# Point mutations in a nanobody against a putative antibiotic biosynthesis monooxygenase

An aspartate set among nonpolar helical residues marked the site on the target, a putative antibiotic biosynthesis monooxygenase from bacteria. All structures and outcomes were obtained by computation, and none by experiment.

Target sequence: MPDDSEPMSGYNGGYVDTKILVTLNMIVRPERRSDLLGAMRGILEPSRVERGCLSYRLYQEVQDENAFVLLEEWKTQKDLESHIRTDNQRQLLAIMDLLSEQYEVKFNTVSHTSGMELIENVLKRVGPR

Starting nanobody: QVQLVESGGGLVQPGGSLRLSCAASGFIIRDNVMTWVRQAPGKGPEWIAVILIRGIIFRTDSTKGRFTISRDNAKNTLYLQMTSLKPEDTALYYCAKGNIIDGKLQIEYRGPGTQVTVSS

Predicted starting complex, target first:
């Protein structure tokens, strides 16, 4: 059922600084996996100390050693845009382009974050059992 | 055997234009990260522009958007279109193939370069 509601909460005439969650998924060529791991060592720490970087972590899938996710959190859109202009970002783009069979990047504006209370509240509602 | 051969340089007056070409053999340009680099006398090399496998382009800010990298995959050739040339653009210009070497993105192969001289 489509609804012609307002675009988003918080659009009340002001800009809201919202966190940006970035996911970069990569499937690397098996013969180039060590090159990826080696090259990323030079990228991770410099990125983590940039203004507005809340998190910058590379993960490897447990059941597919060639599948990786770089998970980034940026305090504001402006902080992310500044990061995108850095030499580290240029190197990251070249590395993933050269070494990956495929990759996908997503930029997600985070409107709300919940913690364990979400789980606890859902469990309270599953009463009759 | 990998080979890169640049051409199209020469003497040009300020404000002029040149198109540099880089013919590649022994590898496929489309499957690689390619770059143009220049080196002025007495200075270190300066990256000018990079084109990624998927076609994303980076350009150095120092040329203020006056230089454009492109490629013709059918001819296996890399180009640098230069406009509004200035005397400070005088340098040896060479194309290069990038790779990850010792955990860093570095030049793996380069050509001998083509001289660009901007003078009245």
């Amino acid at each position: 059922m489509p609804d012609d509601s307002e675009p988003m909460s918080g659009y009340n005439g002001g800009y809201v600084d919202t966190k940006i969650l970035v996911t970069l998924n990569m499937i690397v060529r098996p013969e180039r996996r060590s090159d990826l791991l080696g090259a990323m060592r030079g990228i991770l720490e410099p990125s983590r100390v940039e203004r507005g970087c809340l998190s910058y972590r590379l993960y490897q899938e447990v059941q597919d050693e060639n599948a990786f996710v770089l998970l980034e959190e940026w305090k504001t859109q402006k902080d992310l845009e500044s990061h995108i202009r850095t030499d580290n970002q240029r190197q990251l783009l070249a590395i993933m382009d050269l070494l990956s069979e495929q990759y996908e990047v997503k930029f997600n504006t985070v409107s709300h974050t919940s913690g364990m209370e979400l789980i606890e509240n859902v469990l309270k509602r599953v009463g009759p059992r | 055997q990998v080979q890169l051969v640049e051409s199209g340089g020469g003497l040009v007056q300020p404000g002029g234009s040149l198109r540099l070409s880089c013919a590649a053999s022994g590898f496929i340009i489309r499957d690689n990260v390619m770059t143009w680099v220049r080196q002025a006398p007495g200075k270190g090399p300066e990256w000018i522009a990079v084109i990624l496998i998927r076609g994303i382009i980076f350009r150095t800010d120092s040329t203020k958007g006056r230089f454009t990298i492109s490629r013709d995959n059918a001819k296996n050739t890399l180009y640098l279109q230069m406009t509004s040339l200035k005397p400070e653009d005088t340098a040896l210009y060479y194309c290069a193939k990038g790779n990850i070497i010792d955990g860093k993105l570095q030049i793996e192969y380069r050509g001998p370069g083509t001289q660009v001289t901007v003078s009245s």

Residues were numbered sequentially along each chain, without an antibody scheme. In the starting model, the aspartate, Asp97, met Leu52, Ile53 and Arg54 of the binder's CDR2 loop, while binder Phe58 lay against target Arg90 and Leu93. In CDR3, Asn99 reached target Arg32 and Ile100 occupied a largely nonpolar patch. Val33 of CDR1 touched target Leu98.

(1) Weaker binding was computed for p.Arg54Ile in CDR2. Like arginine, isoleucine hydrogen-bonded through its backbone to target Asp97 and rested on target Tyr103. These contacts did not explain the decline, although removing a positive charge near the aspartate may have contributed.

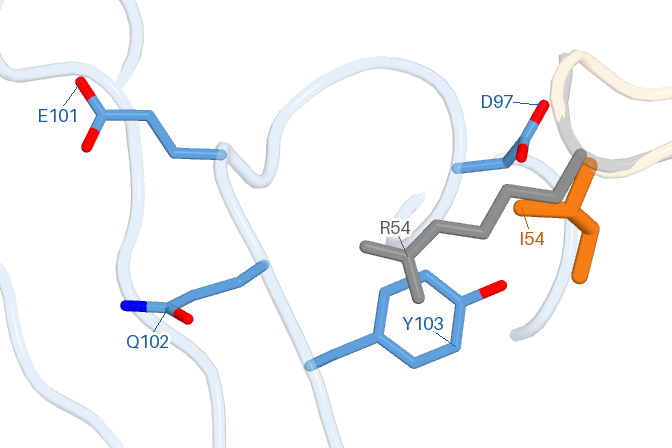
The p.Arg54Ile site, with the old side chain in gray, the new one in orange, and target Asp97, Glu101, Gln102 and Tyr103 in blue. Each close-up shows one of several predicted models, with close polar atoms joined by dashes; the discussion ignores those that don't recur across predictions.

(2) The CDR2 mutation p.Ile53Asn was predicted to underperform the running best. Asparagine kept the contacts with target Asp97 and added a hydrogen bond to its backbone, but no longer packed against target Leu98. The extra polar bond apparently did not repay the lost nonpolar contact.

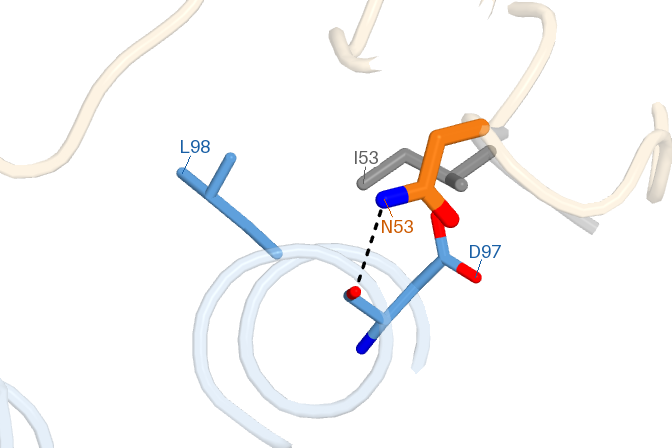
Mutation p.Ile53Asn beside target Asp97 and Leu98.

(3) The modelled grip of the p.Leu52Ser variant loosened greatly. Leucine had covered target Leu93, Ala94 and Asp97, whereas with serine the binder could not be placed reliably. Serine was probably too small and polar for this helical surface.

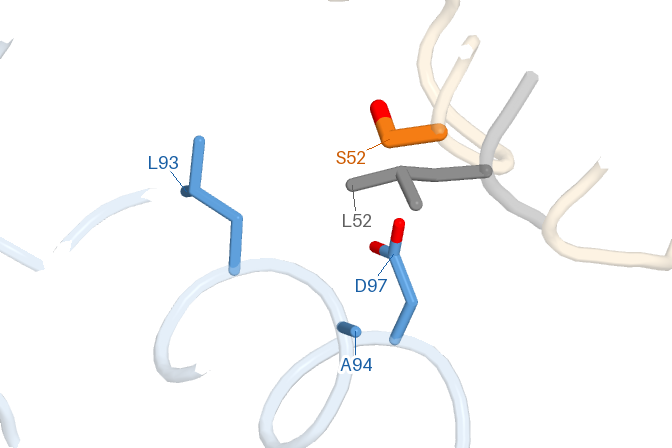
Mutation p.Leu52Ser with target Leu93, Ala94 and Asp97.

(4) The p.Ile100Thr variant was expected to bind far more weakly than the running best. Isoleucine had seated CDR3 against target Asp35, Ile95, Leu98 and Leu99, and no dependable arrangement emerged with threonine. Burying a hydroxyl among three aliphatic side chains was a likely penalty.

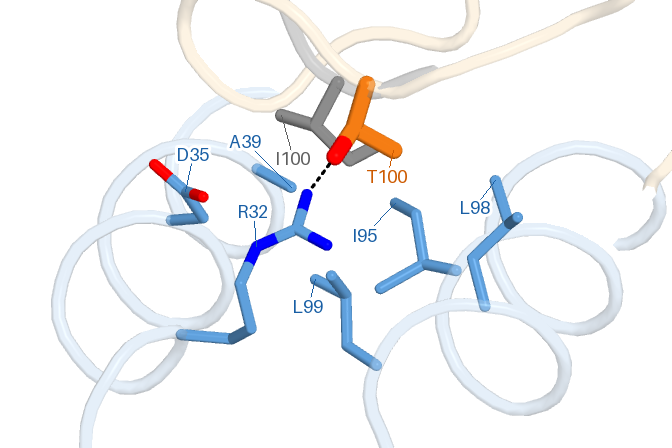
Mutation p.Ile100Thr among target Asp35, Ile95, Leu98 and Leu99.

(5) The predicted change in binding for p.Arg54Asn was a large decrease. Arginine had engaged target Asp97 and Tyr103, but the variant's position on the target was uncertain. A short, neutral amide presumably lacked the reach and charge suited to this spot.

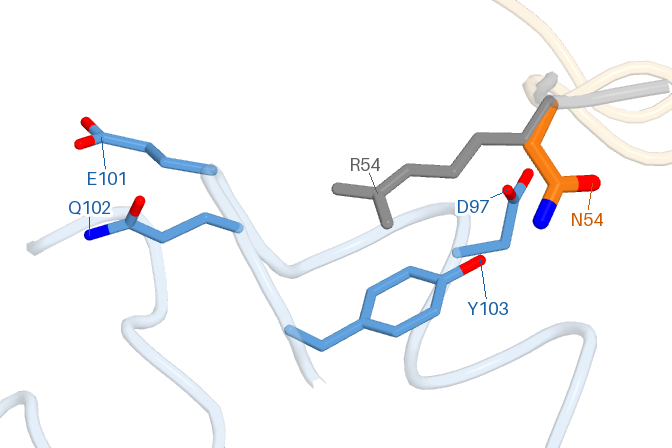
The p.Arg54Asn variant laid onto the earlier design's pose, near target Asp97 and Tyr103.

(6) Essentially unaltered binding was computed for p.Leu52Thr, and leucine was retained. Threonine gave up target Leu93 but still packed against Ala94 and Asp97, and it hydrogen-bonded to the latter. Elsewhere, binder Trp47 gained contact with target Arg90, and binder Leu105 with target Ile95. Threonine's methyl group may have preserved packing that serine could not supply.

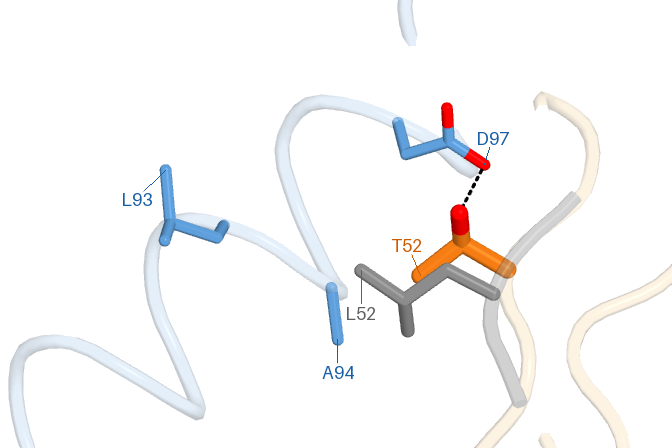
Mutation p.Leu52Thr facing target Leu93, Ala94 and Asp97.

(7) The CDR2 mutation p.Phe58Leu was predicted to fall below the running best. Phenylalanine had spanned target Arg90 and Leu93, whereas leucine reached only Arg90. Binder framework residue Trp47 also came against Arg90, but this apparently did not offset the loss of the broad ring in this design.

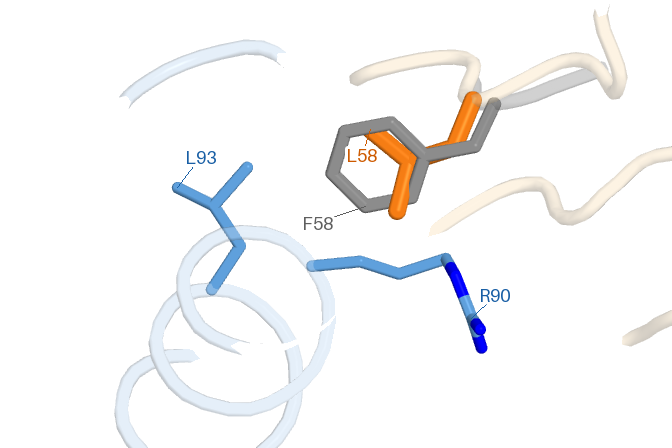
Mutation p.Phe58Leu with target Arg90 and Leu93.

(8) The modelled grip of the p.Ile100Val variant tightened, making it the running best. Valine, one carbon smaller, kept target Asp35, Ile95 and Leu99 but released Leu98, so the contacts alone did not explain the gain. Because valine and threonine have nearly the same shape, their opposite outcomes suggested that this patch favored a nonpolar side chain.

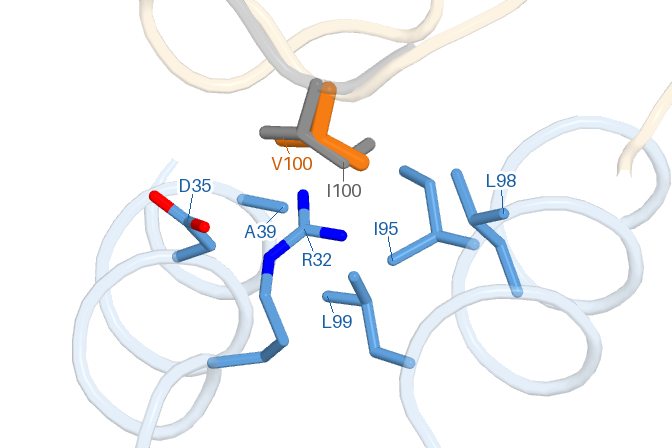
Mutation p.Ile100Val among target Asp35, Ile95, Leu98 and Leu99.

(9) The p.Gly103Phe variant was expected to bind more strongly than the running best, and the mutation was carried forward with Val100. This CDR3 glycine had only grazed target Gly38 and Ala39, while phenylalanine settled against Asp35 and Gly38. A helical glycine leaves open surface where a side chain would project, and the ring plausibly covered it.

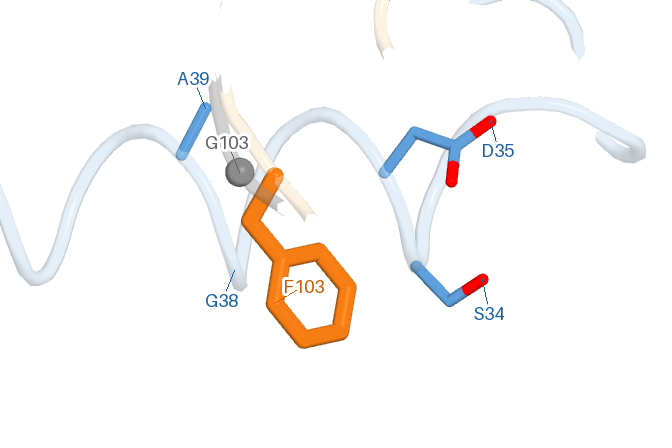
Mutation p.Gly103Phe beside target Ser34, Asp35, Gly38 and Ala39.

(10) The predicted change in binding for p.Ile53Lys was negligible, so isoleucine stayed. Lysine kept the existing contacts and added hydrogen bonds to the backbone of target Asp97 and Leu98. Unlike asparagine, it still packed against Leu98, probably through its methylene chain. However, binder Arg54 lost bonds it had by then acquired: a salt bridge to target Asp97 and hydrogen bonds to the backbone of Asp97 and Ser100. Gains and losses seemed to cancel.

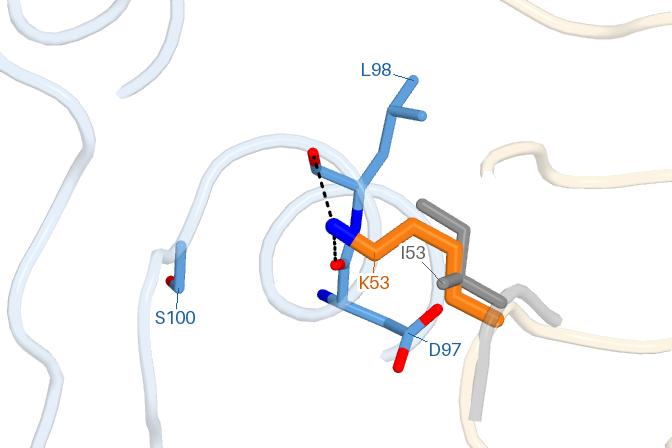
Mutation p.Ile53Lys with target Asp97, Leu98 and Ser100.

(11) Much weaker binding was computed for p.Arg54Lys. In the running best, arginine formed the salt bridge with target Asp97, hydrogen-bonded to the backbone of Asp97, Ser100 and Glu101, and lay on Tyr103. Lysine yielded no trustworthy model of the complex. Charge alone thus appeared insufficient, perhaps because a single amine cannot span the acceptors that a flat guanidinium group can.

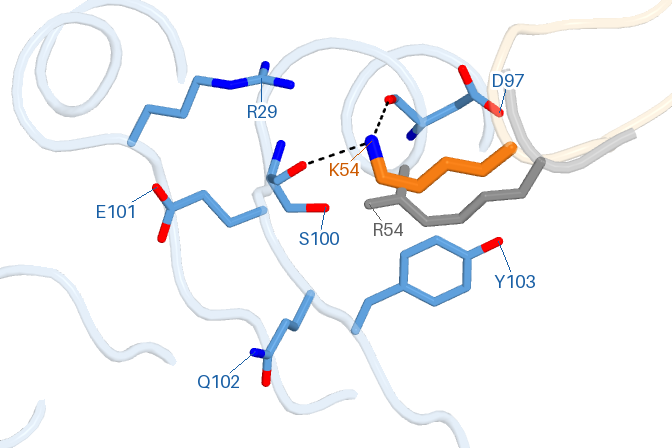
Mutation p.Arg54Lys near target Asp97, Ser100, Glu101 and Tyr103.

(12) The CDR3 mutation p.Gly98Leu was predicted to outperform the running best, and it joined Val100 and Phe103. Glycine and leucine alike made only marginal contact with target Leu98, so direct contacts did not account for the improvement. Replacing a flexible glycine may have steadied the loop.

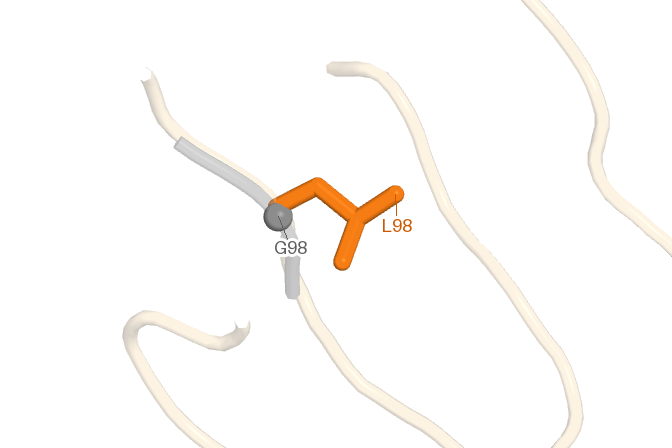
Mutation p.Gly98Leu, with no target residue close enough to draw.

(13) The modelled grip of the p.Ile28Leu variant neither tightened nor loosened appreciably, and the mutation was set aside. Neither side chain at this CDR1 position made lasting contact with the target, consistent with the neutral result.

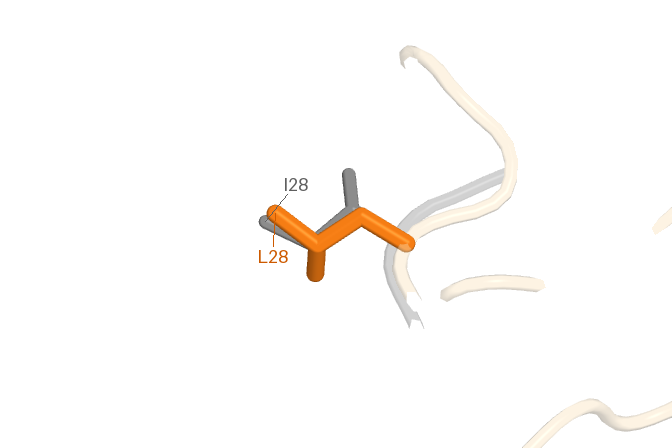
Mutation p.Ile28Leu, with no target residue within drawing range.

(14) The p.Asn99Asp variant was expected to bind about on par with the running best, which kept asparagine. The hydrogen bond from this CDR3 residue to target Arg32 became a salt bridge. The added attraction may have been offset by the cost of stripping water from a charged group.

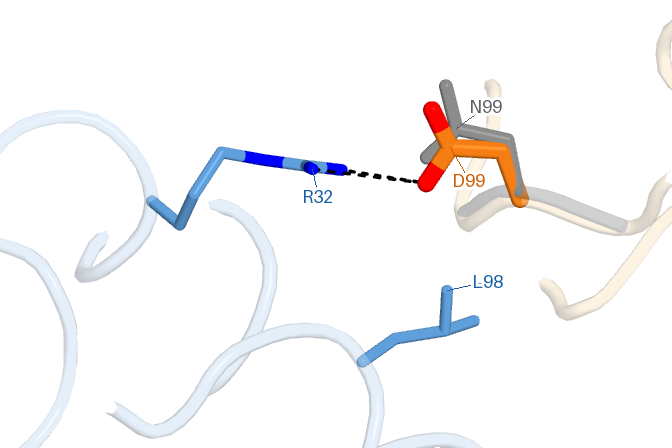
Mutation p.Asn99Asp with target Arg32 and Leu98.

(15) The predicted change in binding for p.Phe58Leu, now made alongside the three CDR3 mutations, was negligible, and phenylalanine remained. This time leucine reached both target Arg90 and Leu93, as the ring had. Binder Asp61 gained a salt bridge to target Arg85, and binder Leu105 gained packing against target Gln91 and Ala94. Meanwhile, binder Leu52 lost target Leu93, and the backbone of binder Arg54 lost its bond to target Asp97. The contrast with variant 7 suggested that this mutation's cost depended on the surrounding sequence.

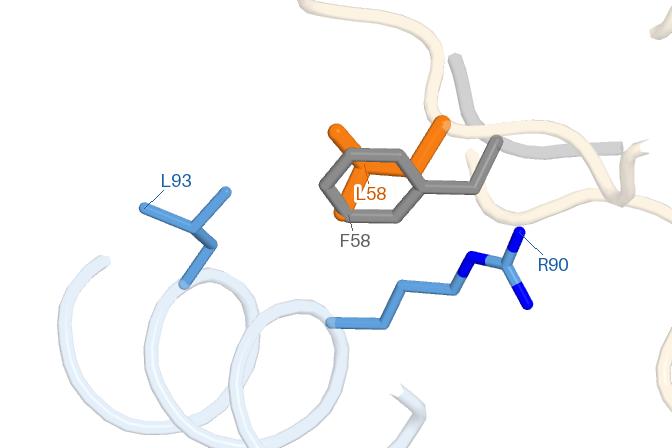
Mutation p.Phe58Leu beside target Arg90 and Leu93.

(16) The mutation p.Arg54Pro was predicted to fall far below the running best. Arginine's network with target Asp97, Ser100, Glu101 and Tyr103 gave way to a complex with no well-defined geometry. Proline lacks both the guanidinium group and a backbone amide hydrogen, so it probably removed side-chain and main-chain bonding together.

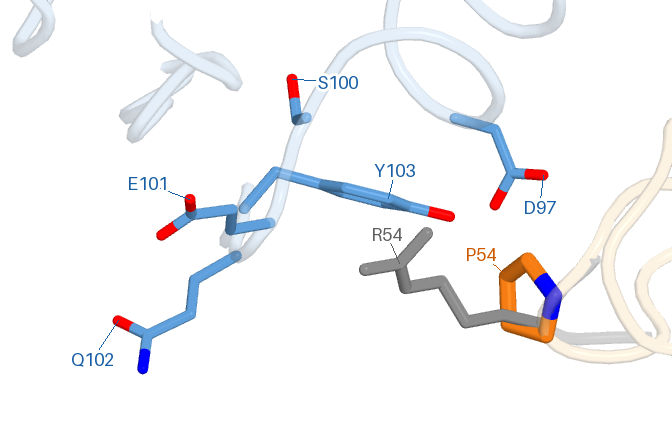
The p.Arg54Pro variant laid onto the earlier design's pose, near target Asp97, Ser100, Glu101 and Tyr103.

(17) The modelled grip of the p.Ile28Glu variant stayed about the same, and isoleucine was kept. Glutamate, like isoleucine, had no persistent partner on the target. This CDR1 position therefore seemed to tolerate a charge as readily as a conservative exchange.

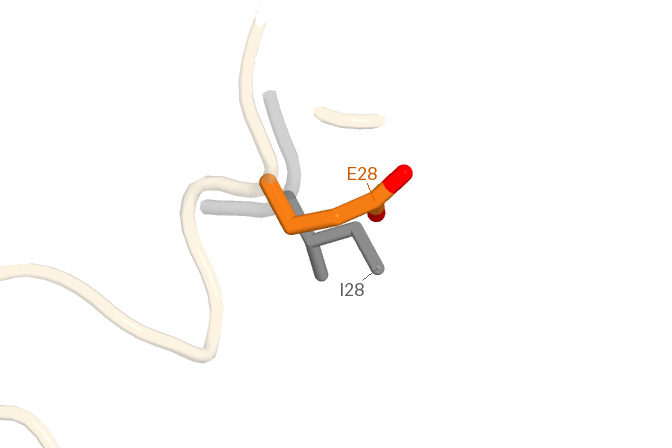
Mutation p.Ile28Glu, with no target residue near enough to show.

(18) The p.Arg54Lys variant, remade with binder Leu98 present, was expected to bind far more weakly than the running best. The nanobody adopted a different pose, in which lysine packed against target Gln91 and hydrogen-bonded to it through its own backbone. None of arginine's contacts survived at this position, supporting the inference that arginine helped fix the binder's orientation.

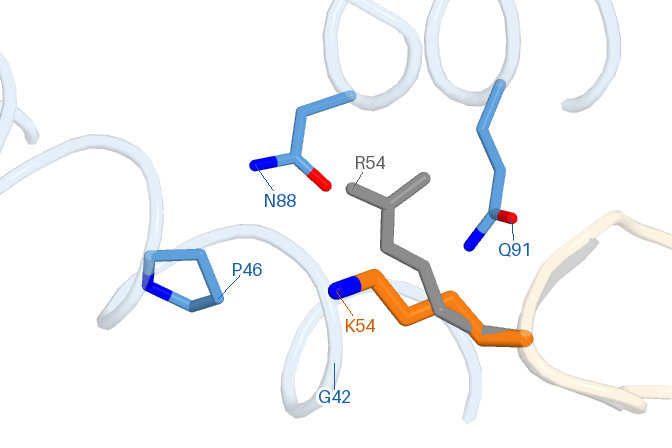
Mutation p.Arg54Lys, with the old binder laid onto the new pose near target Gly42, Pro46, Asn88 and Gln91.

The best design overall was variant 12, which combined p.Gly98Leu, p.Ile100Val and p.Gly103Phe. It was predicted to bind far better than the starting nanobody, and its interface was modelled with confidence.

Final sequence: QVQLVESGGGLVQPGGSLRLSCAASGFIIRDNVMTWVRQAPGKGPEWIAVILIRGIIFRTDSTKGRFTISRDNAKNTLYLQMTSLKPEDTALYYCAKLNVIDFKLQIEYRGPGTQVTVSS

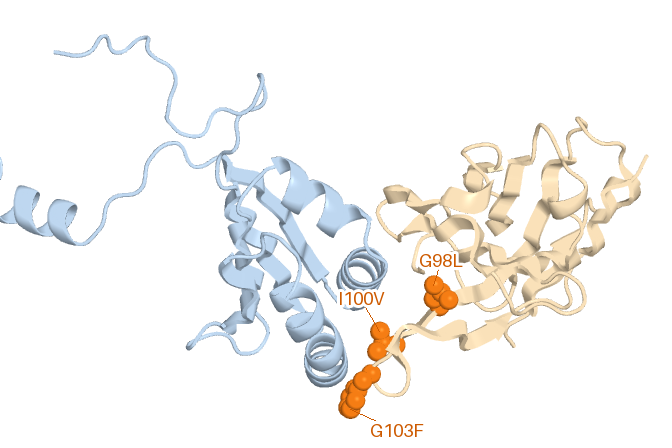
The whole final complex, with the target in pale blue, the binder in pale orange, and side chains that differ from the start as orange spheres.

Taken together, the predictions favored a binder anchored by CDR2 around target Asp97. Binder position 54 called for arginine, which paired with that aspartate, bonded to the nearby target backbone and rested on target Tyr103. Position 53 suited a side chain able to pack against target Leu98, either isoleucine or lysine. Position 52 accepted leucine or threonine against target Ala94 and Asp97, and phenylalanine at 58 covered target Arg90 and Leu93 more consistently than leucine.

In CDR3, the models preferred a compact, nonpolar valine at 100 against target Ile95 and Leu99, phenylalanine at 103 over target Gly38, and leucine over glycine at 98, the last for reasons the contacts left unclear. Asparagine and aspartate served about equally at 99 opposite target Arg32. The predictions disfavored every tested replacement of binder Arg54, even lysine, along with serine at 52, asparagine at 53 and threonine at 100, each of which set a small polar side chain against largely nonpolar target surface.